Student: The target is class I hydrophobin 2 from Pleurotus ostreatus: IPRTDTPSCSTGSLQCCSSVQKASDPLVGIIVALLGIVLGPLDLNVGLTCSPITVIGVGGTSCTQQTVCCTGNNFDGLIVAGCSPINIGL
The starting antibody Fv is: VH: EVQLVQSGAEVKKPGSSVKVSCKASGGTSEYYLESWVRQAPGQGLEWMGGILPFLGFTNYAQKFQGRVTITADESTSTAYMELSSLRSEDTAVYYCARMDYDDGKLSGSWGQGTLVTVSS VL: NFMLTQPHSVSESPGKTVTISCTRSSGSIRQNWVYWYQQRPGSAPTTVIYRFDKRASGVPDRFSGSIDSSSNSASLTISGLKTEDEADYYCQSTDSSNFRLVFGGGTKLTVL

Here is the predicted structure of the unmutated complex.
Amino acid sequence: IPRTDTPSCSTGSLQCCSSVQKASDPLVGIIVALLGIVLGPLDLNVGLTCSPITVIGVGGTSCTQQTVCCTGNNFDGLIVAGCSPINIGL
Amino acid sequence: EVQLVQSGAEVKKPGSSVKVSCKASGGTSEYYLESWVRQAPGQGLEWMGGILPFLGFTNYAQKFQGRVTITADESTSTAYMELSSLRSEDTAVYYCARMDYDDGKLSGSWGQGTLVTVSS
Amino acid sequence: NFMLTQPHSVSESPGKTVTISCTRSSGSIRQNWVYWYQQRPGSAPTTVIYRFDKRASGVPDRFSGSIDSSSNSASLTISGLKTEDEADYYCQSTDSSNFRLVFGGGTKLTVL
């Protein structure tokens, strides 16, 4: 079965993040505490320093960091809630 | 507890700049948000901007974008707010406020305020 | 962008209870923590409530904070009012879309 390396999200938005951390990570806790952000119970993973991805033609993206799908609130790209790595292949 | 001491009152002419300092002492944390809030005579509190030094993150209220610069010198535990192109409506008391995070707990402090008077 | 709306003034007699409201104009009140500040005449503000309902150190337990999702508001409640409680009170939250802090317009509490 041919594989595609064109990323897409069935839900949420396609993001390029510098890192993806658990919501329980101490640094995430510090940031959300100081900025007054309330994470929901389903926001298990967060993207840090994210930007939207433009899909570049067949099989490419502009992201050289972590490509993820994020379904939760986007806090100006600094934190994006509900992020998961993109699965390729089934 | 963190204590904040601000620089003294200033009288400025329209079109000039002012730079107010805010020195922190006591049980300071590496992880903090430092904000500047002003209060015109008889008016409420107005947020101007803030800085998270550990992230290199600075943000400003839209009203002050382009006129305000907030910096932190962690070696002296001192933050600064500079407001340029002053006008009479900038006459206010300027407060620094700081929220420190340590071991899961938040603690907040306010400086004593700095009166800046802009008059010809 | 949202606003936090507070009553301009409230008054009540000593020993009674007062509630100061803080209504968020758009987005859920639950999305961002709400803080409460007290400012006595001629003084700098001080923090009374952190994170919706946590009292700051040294704040009497007659001060309490709460939120109500149905009215999209936060509230500061002061029971057993004392004349020393006469002050301006401000709520504050964060606009998550731009990380700007948002202050309510303030409420003057008069204790008659």
What is the site like?

Tutor: Mostly hydrophobic. A target helix presents I30, I31, A33, L34 and L35, followed by a loop at G36, I37 and V38. Target F75, D76 and L78 lie alongside. The structures and outcomes here all come from computer prediction, with nothing measured in a lab. Antibody residues are marked heavy or light and numbered sequentially along each chain; unmarked residues are the target's.

Student: The first step is light Q31→N + light F99→L. The glutamine makes a backbone hydrogen bond with V38; the phenylalanine contacts L35, I37, F75, D76 and L78. What happens?

Tutor: Computed binding goes up, and this becomes the baseline. The leucine keeps the same partners, while the asparagine only grazes V38. Leucine may fit that hydrophobic patch more comfortably, but neither edit is isolated.

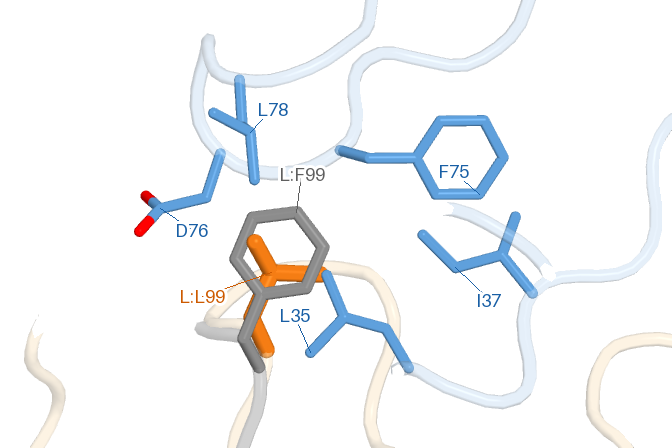
Light F99→L beside target L35, I37, F75, D76 and L78, with the old side chain gray, the new orange and the target blue. In every panel, a dashed line is a polar contact in that particular model; some don't hold up in repeat predictions, and the text doesn't count them.

Student: What about heavy L55→I + heavy Y101→E + light S97→R? The leucine meets I31 and L78, the tyrosine covers I30, A33 and L34, and the serine brushes D76.

Tutor: Computed binding holds level, so the baseline stays. Isoleucine keeps its predecessor's contacts, glutamate loses A33, and arginine bonds to D76 backbone to backbone. Gains and losses may cancel.

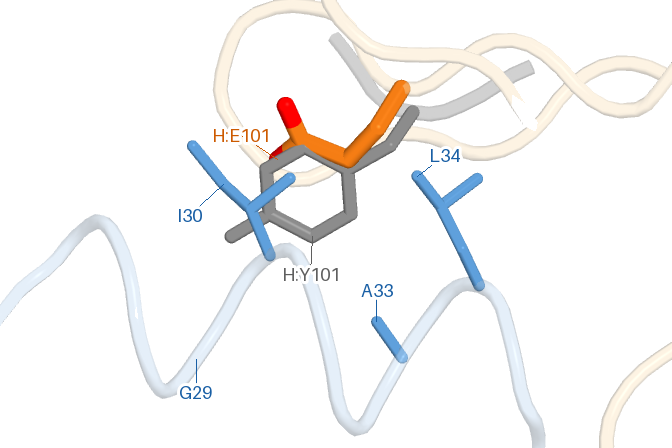
Heavy Y101→E with target G29, I30, A33 and L34.

Student: And heavy L33→R + heavy M99→L + light W33→Y? The leucine touches L34 and L35, the methionine L34, and the tryptophan G36 and V38.

Tutor: Computed binding goes up slightly, and the edits carry forward. Arginine hydrogen-bonds to the L34 backbone and the other replacements keep their contacts, though heavy L106 leaves A33. A donor near the helix's end may help, since carbonyls there often lack partners.

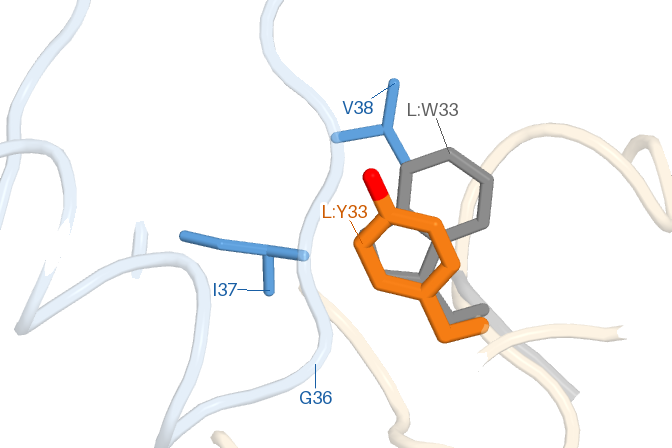
Light W33→Y with target G36, I37 and V38.

Student: How does heavy F57→L + light L99→F fare? Heavy F57 rests on L78; light L99 on L35, F75, D76 and L78.

Tutor: There is little change in computed binding, and neither is kept. Heavy L57 only skims L35, while light F99 adds I37, possibly offsetting the lost packing.

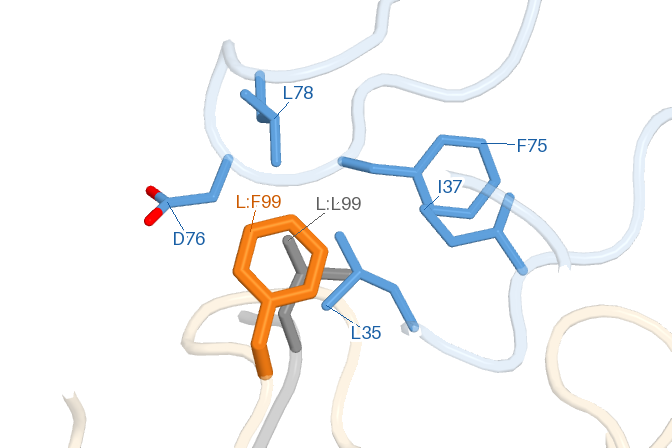
Light L99→F with target L35, I37, F75, D76 and L78.

Student: Suppose that pair comes as heavy F57→L + light K54→E + light L99→F? The lysine has no lasting target contact.

Tutor: Again computed binding is level and the baseline stands. Heavy L57 grazes L35 and L78, and light F99 keeps leucine's partners. The glutamate stays off the target too, which may explain why reversing the charge is tolerated.

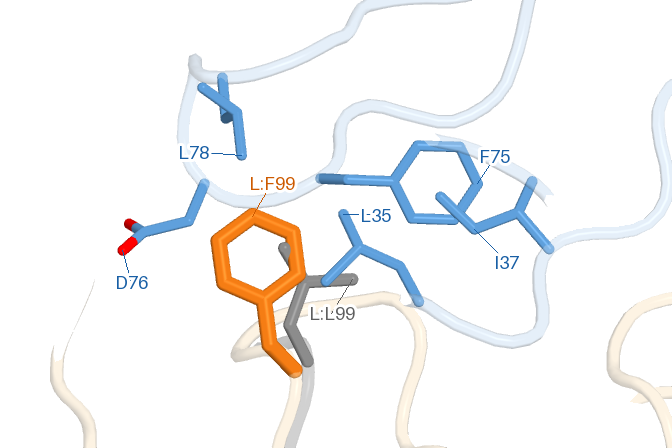
Light L99→F beside target L35, I37, F75, D76 and L78.

Student: Next is heavy F54→I + light R51→V + light N98→Y. The phenylalanine lies against I30, I31 and L34, the arginine against A33, and the asparagine brushes D76.

Tutor: Computed binding hardly moves, so nothing is adopted. Isoleucine merely skims L27, valine loses contact, and tyrosine still brushes D76. New packing on A33 by heavy L106 and light Y33 may compensate.

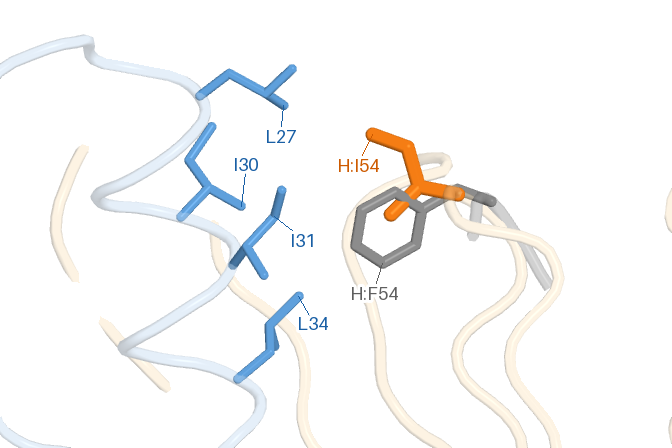
Heavy F54→I with target L27, I30, I31 and L34.

Student: What of heavy Y31→F + heavy F54→W + light T94→V? The tyrosine touches I30, the phenylalanine those same helix residues, and the threonine hydrogen-bonds to the L35 backbone.

Tutor: The baseline remains, with computed binding about equal. Heavy F31 keeps I30, and tryptophan trades I31 for L27. Valine lacks threonine's hydroxyl and loses its bond, which seems dispensable in this combination.

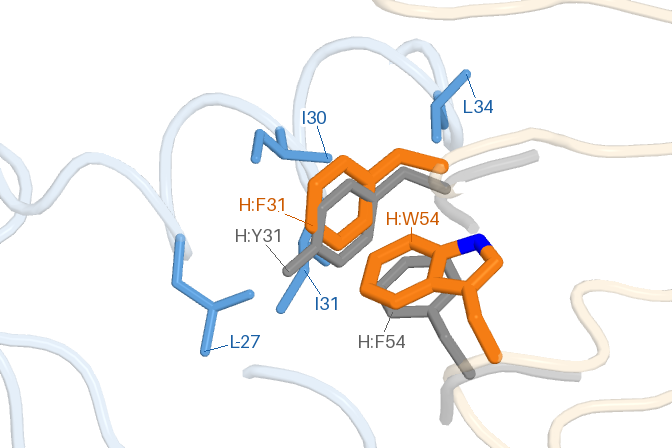
Heavy F54→W + heavy Y31→F with target L27, I30, I31 and L34.

Student: And heavy Y31→I + light Y33→S + light S96→A? Heavy Y31 meets I30, light Y33 meets G36 and V38, and light S96 meets F75.

Tutor: Computed binding is about the same, and the edits are dropped. The I30 and F75 contacts survive. Light S33 loses V38 but keeps the backbone bond with G36, which presumably needs no ring.

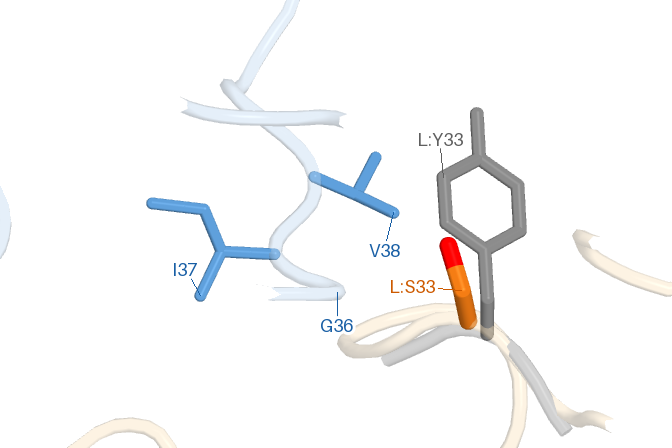
Light Y33→S with target G36, I37 and V38.

Student: What does heavy E34→I + light K54→E + light R100→E do? None of these steadily touches the target.

Tutor: It leaves computed binding level and the baseline in place. The replacements also make no steady contact, probably why their charges matter little.

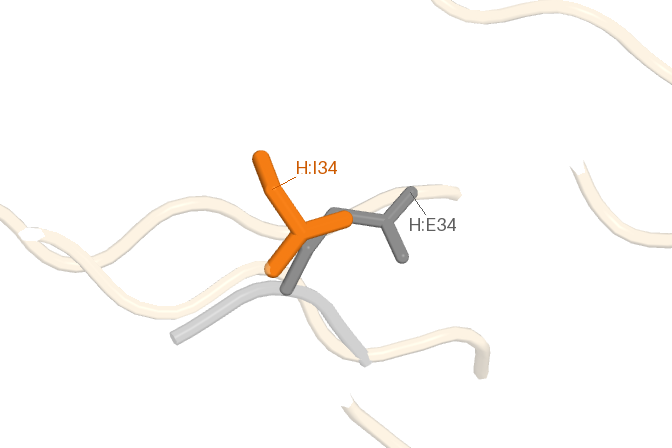
Heavy E34→I, with no target residue close enough to draw.

Student: How about heavy F57→Y + heavy S107→T + light N98→T? The phenylalanine rests on L78, the serine is off the interface, and the asparagine grazes D76.

Tutor: Computed binding goes up, giving a new baseline. Tyrosine keeps L78 and adds packing and a hydrogen bond with D76; light S97 gains a backbone bond to D76 too. Neither threonine adds contacts. A hydroxyl suits this polar spot, making tyrosine the likeliest contributor, though it isn't tested alone.

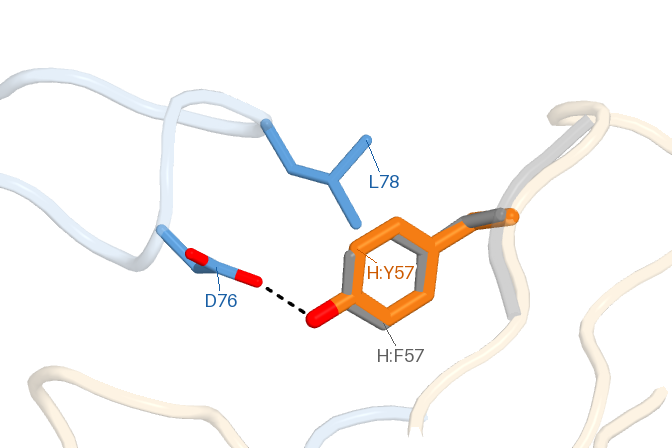
Heavy F57→Y with target D76 and L78.

Student: Then heavy L55→I + light T98→N + light L99→G? Heavy L55 contacts I31 and L78, the threonine grazes D76, and light L99 contacts L35, F75, D76 and L78.

Tutor: Computed binding goes down, so the baseline stays. Isoleucine and asparagine preserve the old contacts, but glycine only brushes D76, and light S97 loses its bond there. Removing a side chain from the hydrophobic patch is the likely cost.

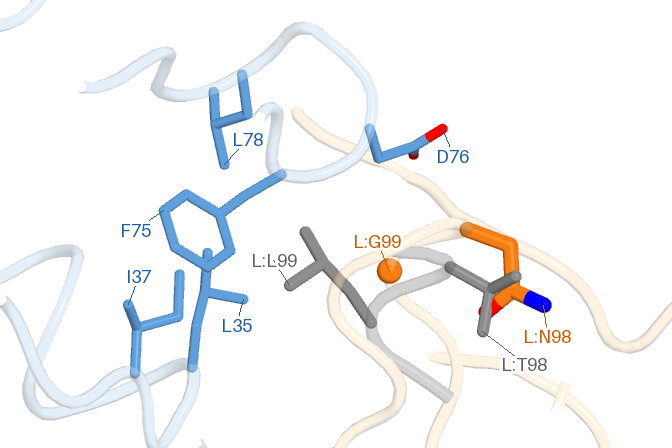
Light L99→G + light T98→N with target L35, I37, F75, D76 and L78.

Student: What follows from light N32→G + light T98→K? The asparagine lightly touches G36, I37 and V38, and the threonine D76.

Tutor: No real shift in computed binding, and no new baseline. Both positions remain marginal, perhaps explaining the tolerance, although light N31 loses a backbone bond with V38.

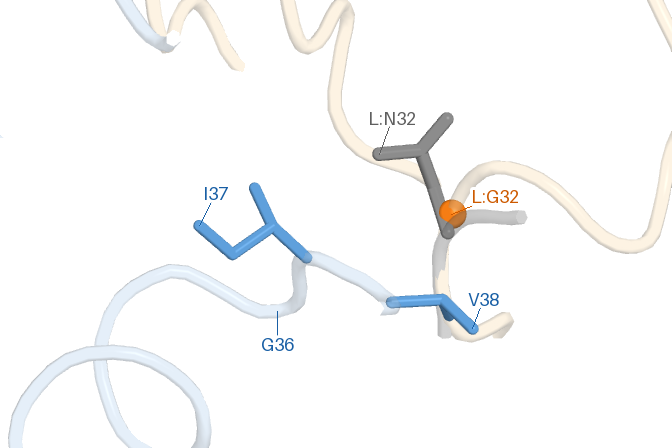
Light N32→G with target G36, I37 and V38.

Student: And heavy E34→V + heavy L55→I + light K54→E? Only the leucine has steady contacts, with I31 and L78.

Tutor: Computed binding is flat, so these are set aside. Isoleucine reaches the same residues and seems an equivalent hydrophobe; the others remain out of contact.

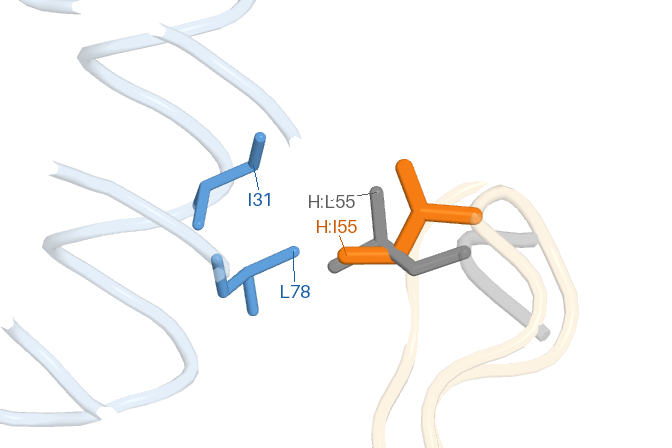
Heavy L55→I with target I31 and L78.

Student: Consider heavy L55→I + heavy Y57→L + light T98→N. The leucine meets I31 and L78, the tyrosine bonds to D76 and covers L78, and the threonine skims D76.

Tutor: Here computed binding goes down, and nothing is kept. Isoleucine and asparagine hold the old contacts, but heavy L57 only grazes L35 and L78. The D76 bonds from tyrosine and light S97 vanish, a plausible cause, though light T98→N may share the blame.

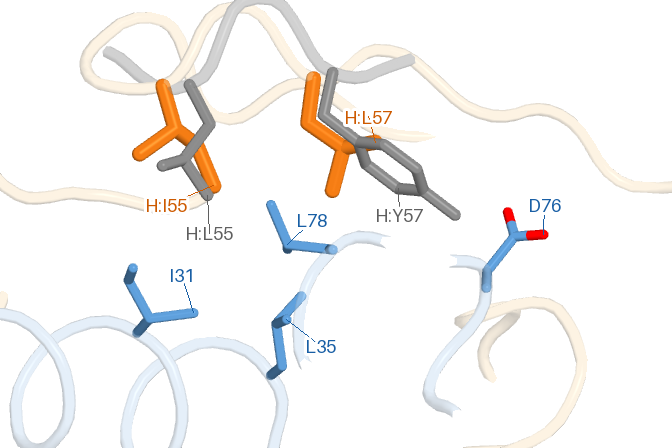
Heavy L55→I + heavy Y57→L with target I31, L35, D76 and L78.

Student: What about heavy Y57→L + light S97→R + light L99→F? The tyrosine and serine bond to D76, and the leucine sits against L35, F75, D76 and L78.

Tutor: Down goes computed binding; the baseline holds. Phenylalanine keeps leucine's partners, but the D76 bonds disappear, again suggesting that they matter.

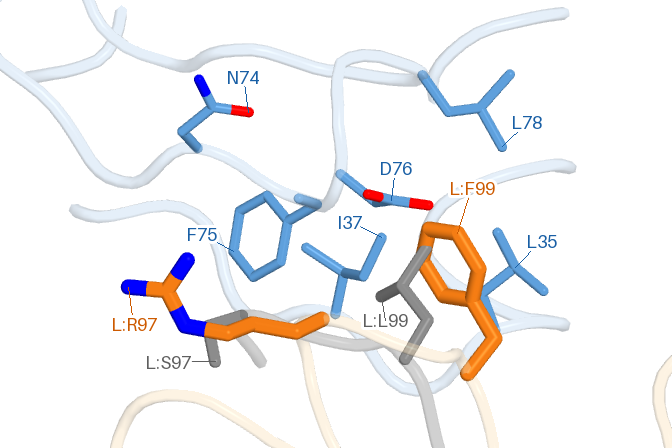
Light L99→F + light S97→R with target L35, I37, N74, F75, D76 and L78.

Student: And light Y33→W + light L99→F? The tyrosine lies along G36, I37 and V38, and the leucine occupies that same patch.

Tutor: Computed binding goes down sharply, and the pair is discarded. Tryptophan swaps packing on I37 for a bond to its backbone, while phenylalanine adds I37 contact. The contacts don't explain so large a fall.

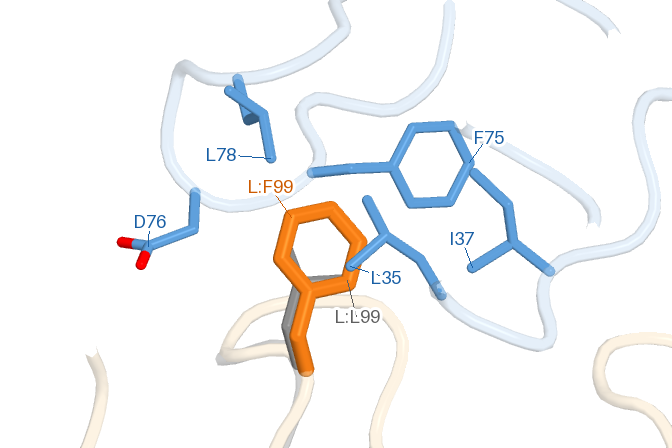
Light L99→F with target L35, I37, F75, D76 and L78.

Student: How does light N31→I + light N32→V + light S97→L do? Light N31 and light S97 make backbone bonds with V38 and D76 respectively; light N32 brushes G36, I37 and V38.

Tutor: Computed binding stays about where it is, as does the baseline. Those bonds persist, presumably because they use the main chain. Valine settles against I37, while light T94 loses its bond to L35.

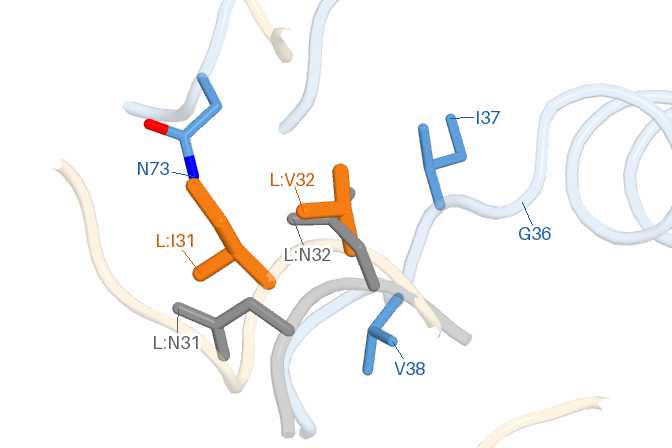
Light N31→I + light N32→V with target G36, I37, V38 and N73.

Student: Which design ranks highest overall?

Tutor: The one carrying heavy L33→R + heavy F57→Y + heavy M99→L + heavy S107→T + light Q31→N + light W33→Y + light N98→T + light F99→L. Its computed binding is far above the start's, and its predicted interface is moderately confident.
Its sequence is: VH: EVQLVQSGAEVKKPGSSVKVSCKASGGTSEYYRESWVRQAPGQGLEWMGGILPFLGYTNYAQKFQGRVTITADESTSTAYMELSSLRSEDTAVYYCARLDYDDGKLTGSWGQGTLVTVSS VL: NFMLTQPHSVSESPGKTVTISCTRSSGSIRNNYVYWYQQRPGSAPTTVIYRFDKRASGVPDRFSGSIDSSSNSASLTISGLKTEDEADYYCQSTDSSTLRLVFGGGTKLTVL

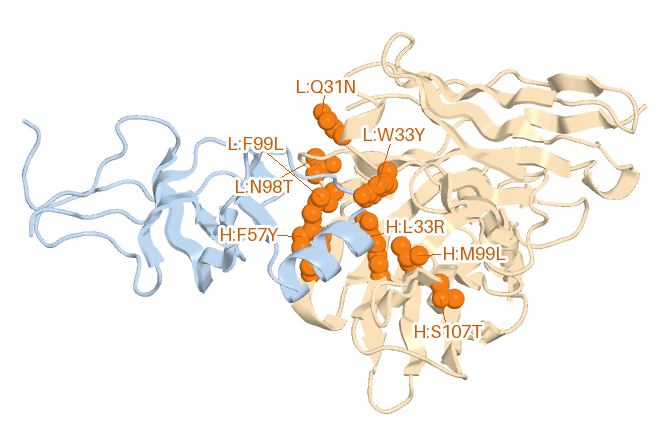
The whole final complex, target pale blue and binder pale orange, with side chains that differ from the start as orange spheres.

Student: So what does this target want from a binder?

Tutor: The predictions favor hydrophobic cover with well-placed hydrogen bonds, though grouped edits leave individual credit uncertain. Heavy Y31, L52, F54, L55, L99 and Y101 cover the helix, several accepting substitutes, and heavy R33 bonds to its end. Light positions 31 and 33 hold the following loop through backbone bonds, with some freedom of side chain. The clearest preferences are for tyrosine at heavy 57, spanning D76 and L78, and leucine at light 99, against L35, F75 and L78. The predictions argue against trading that tyrosine for leucine, putting glycine at light 99, and especially pairing light W33 with light F99.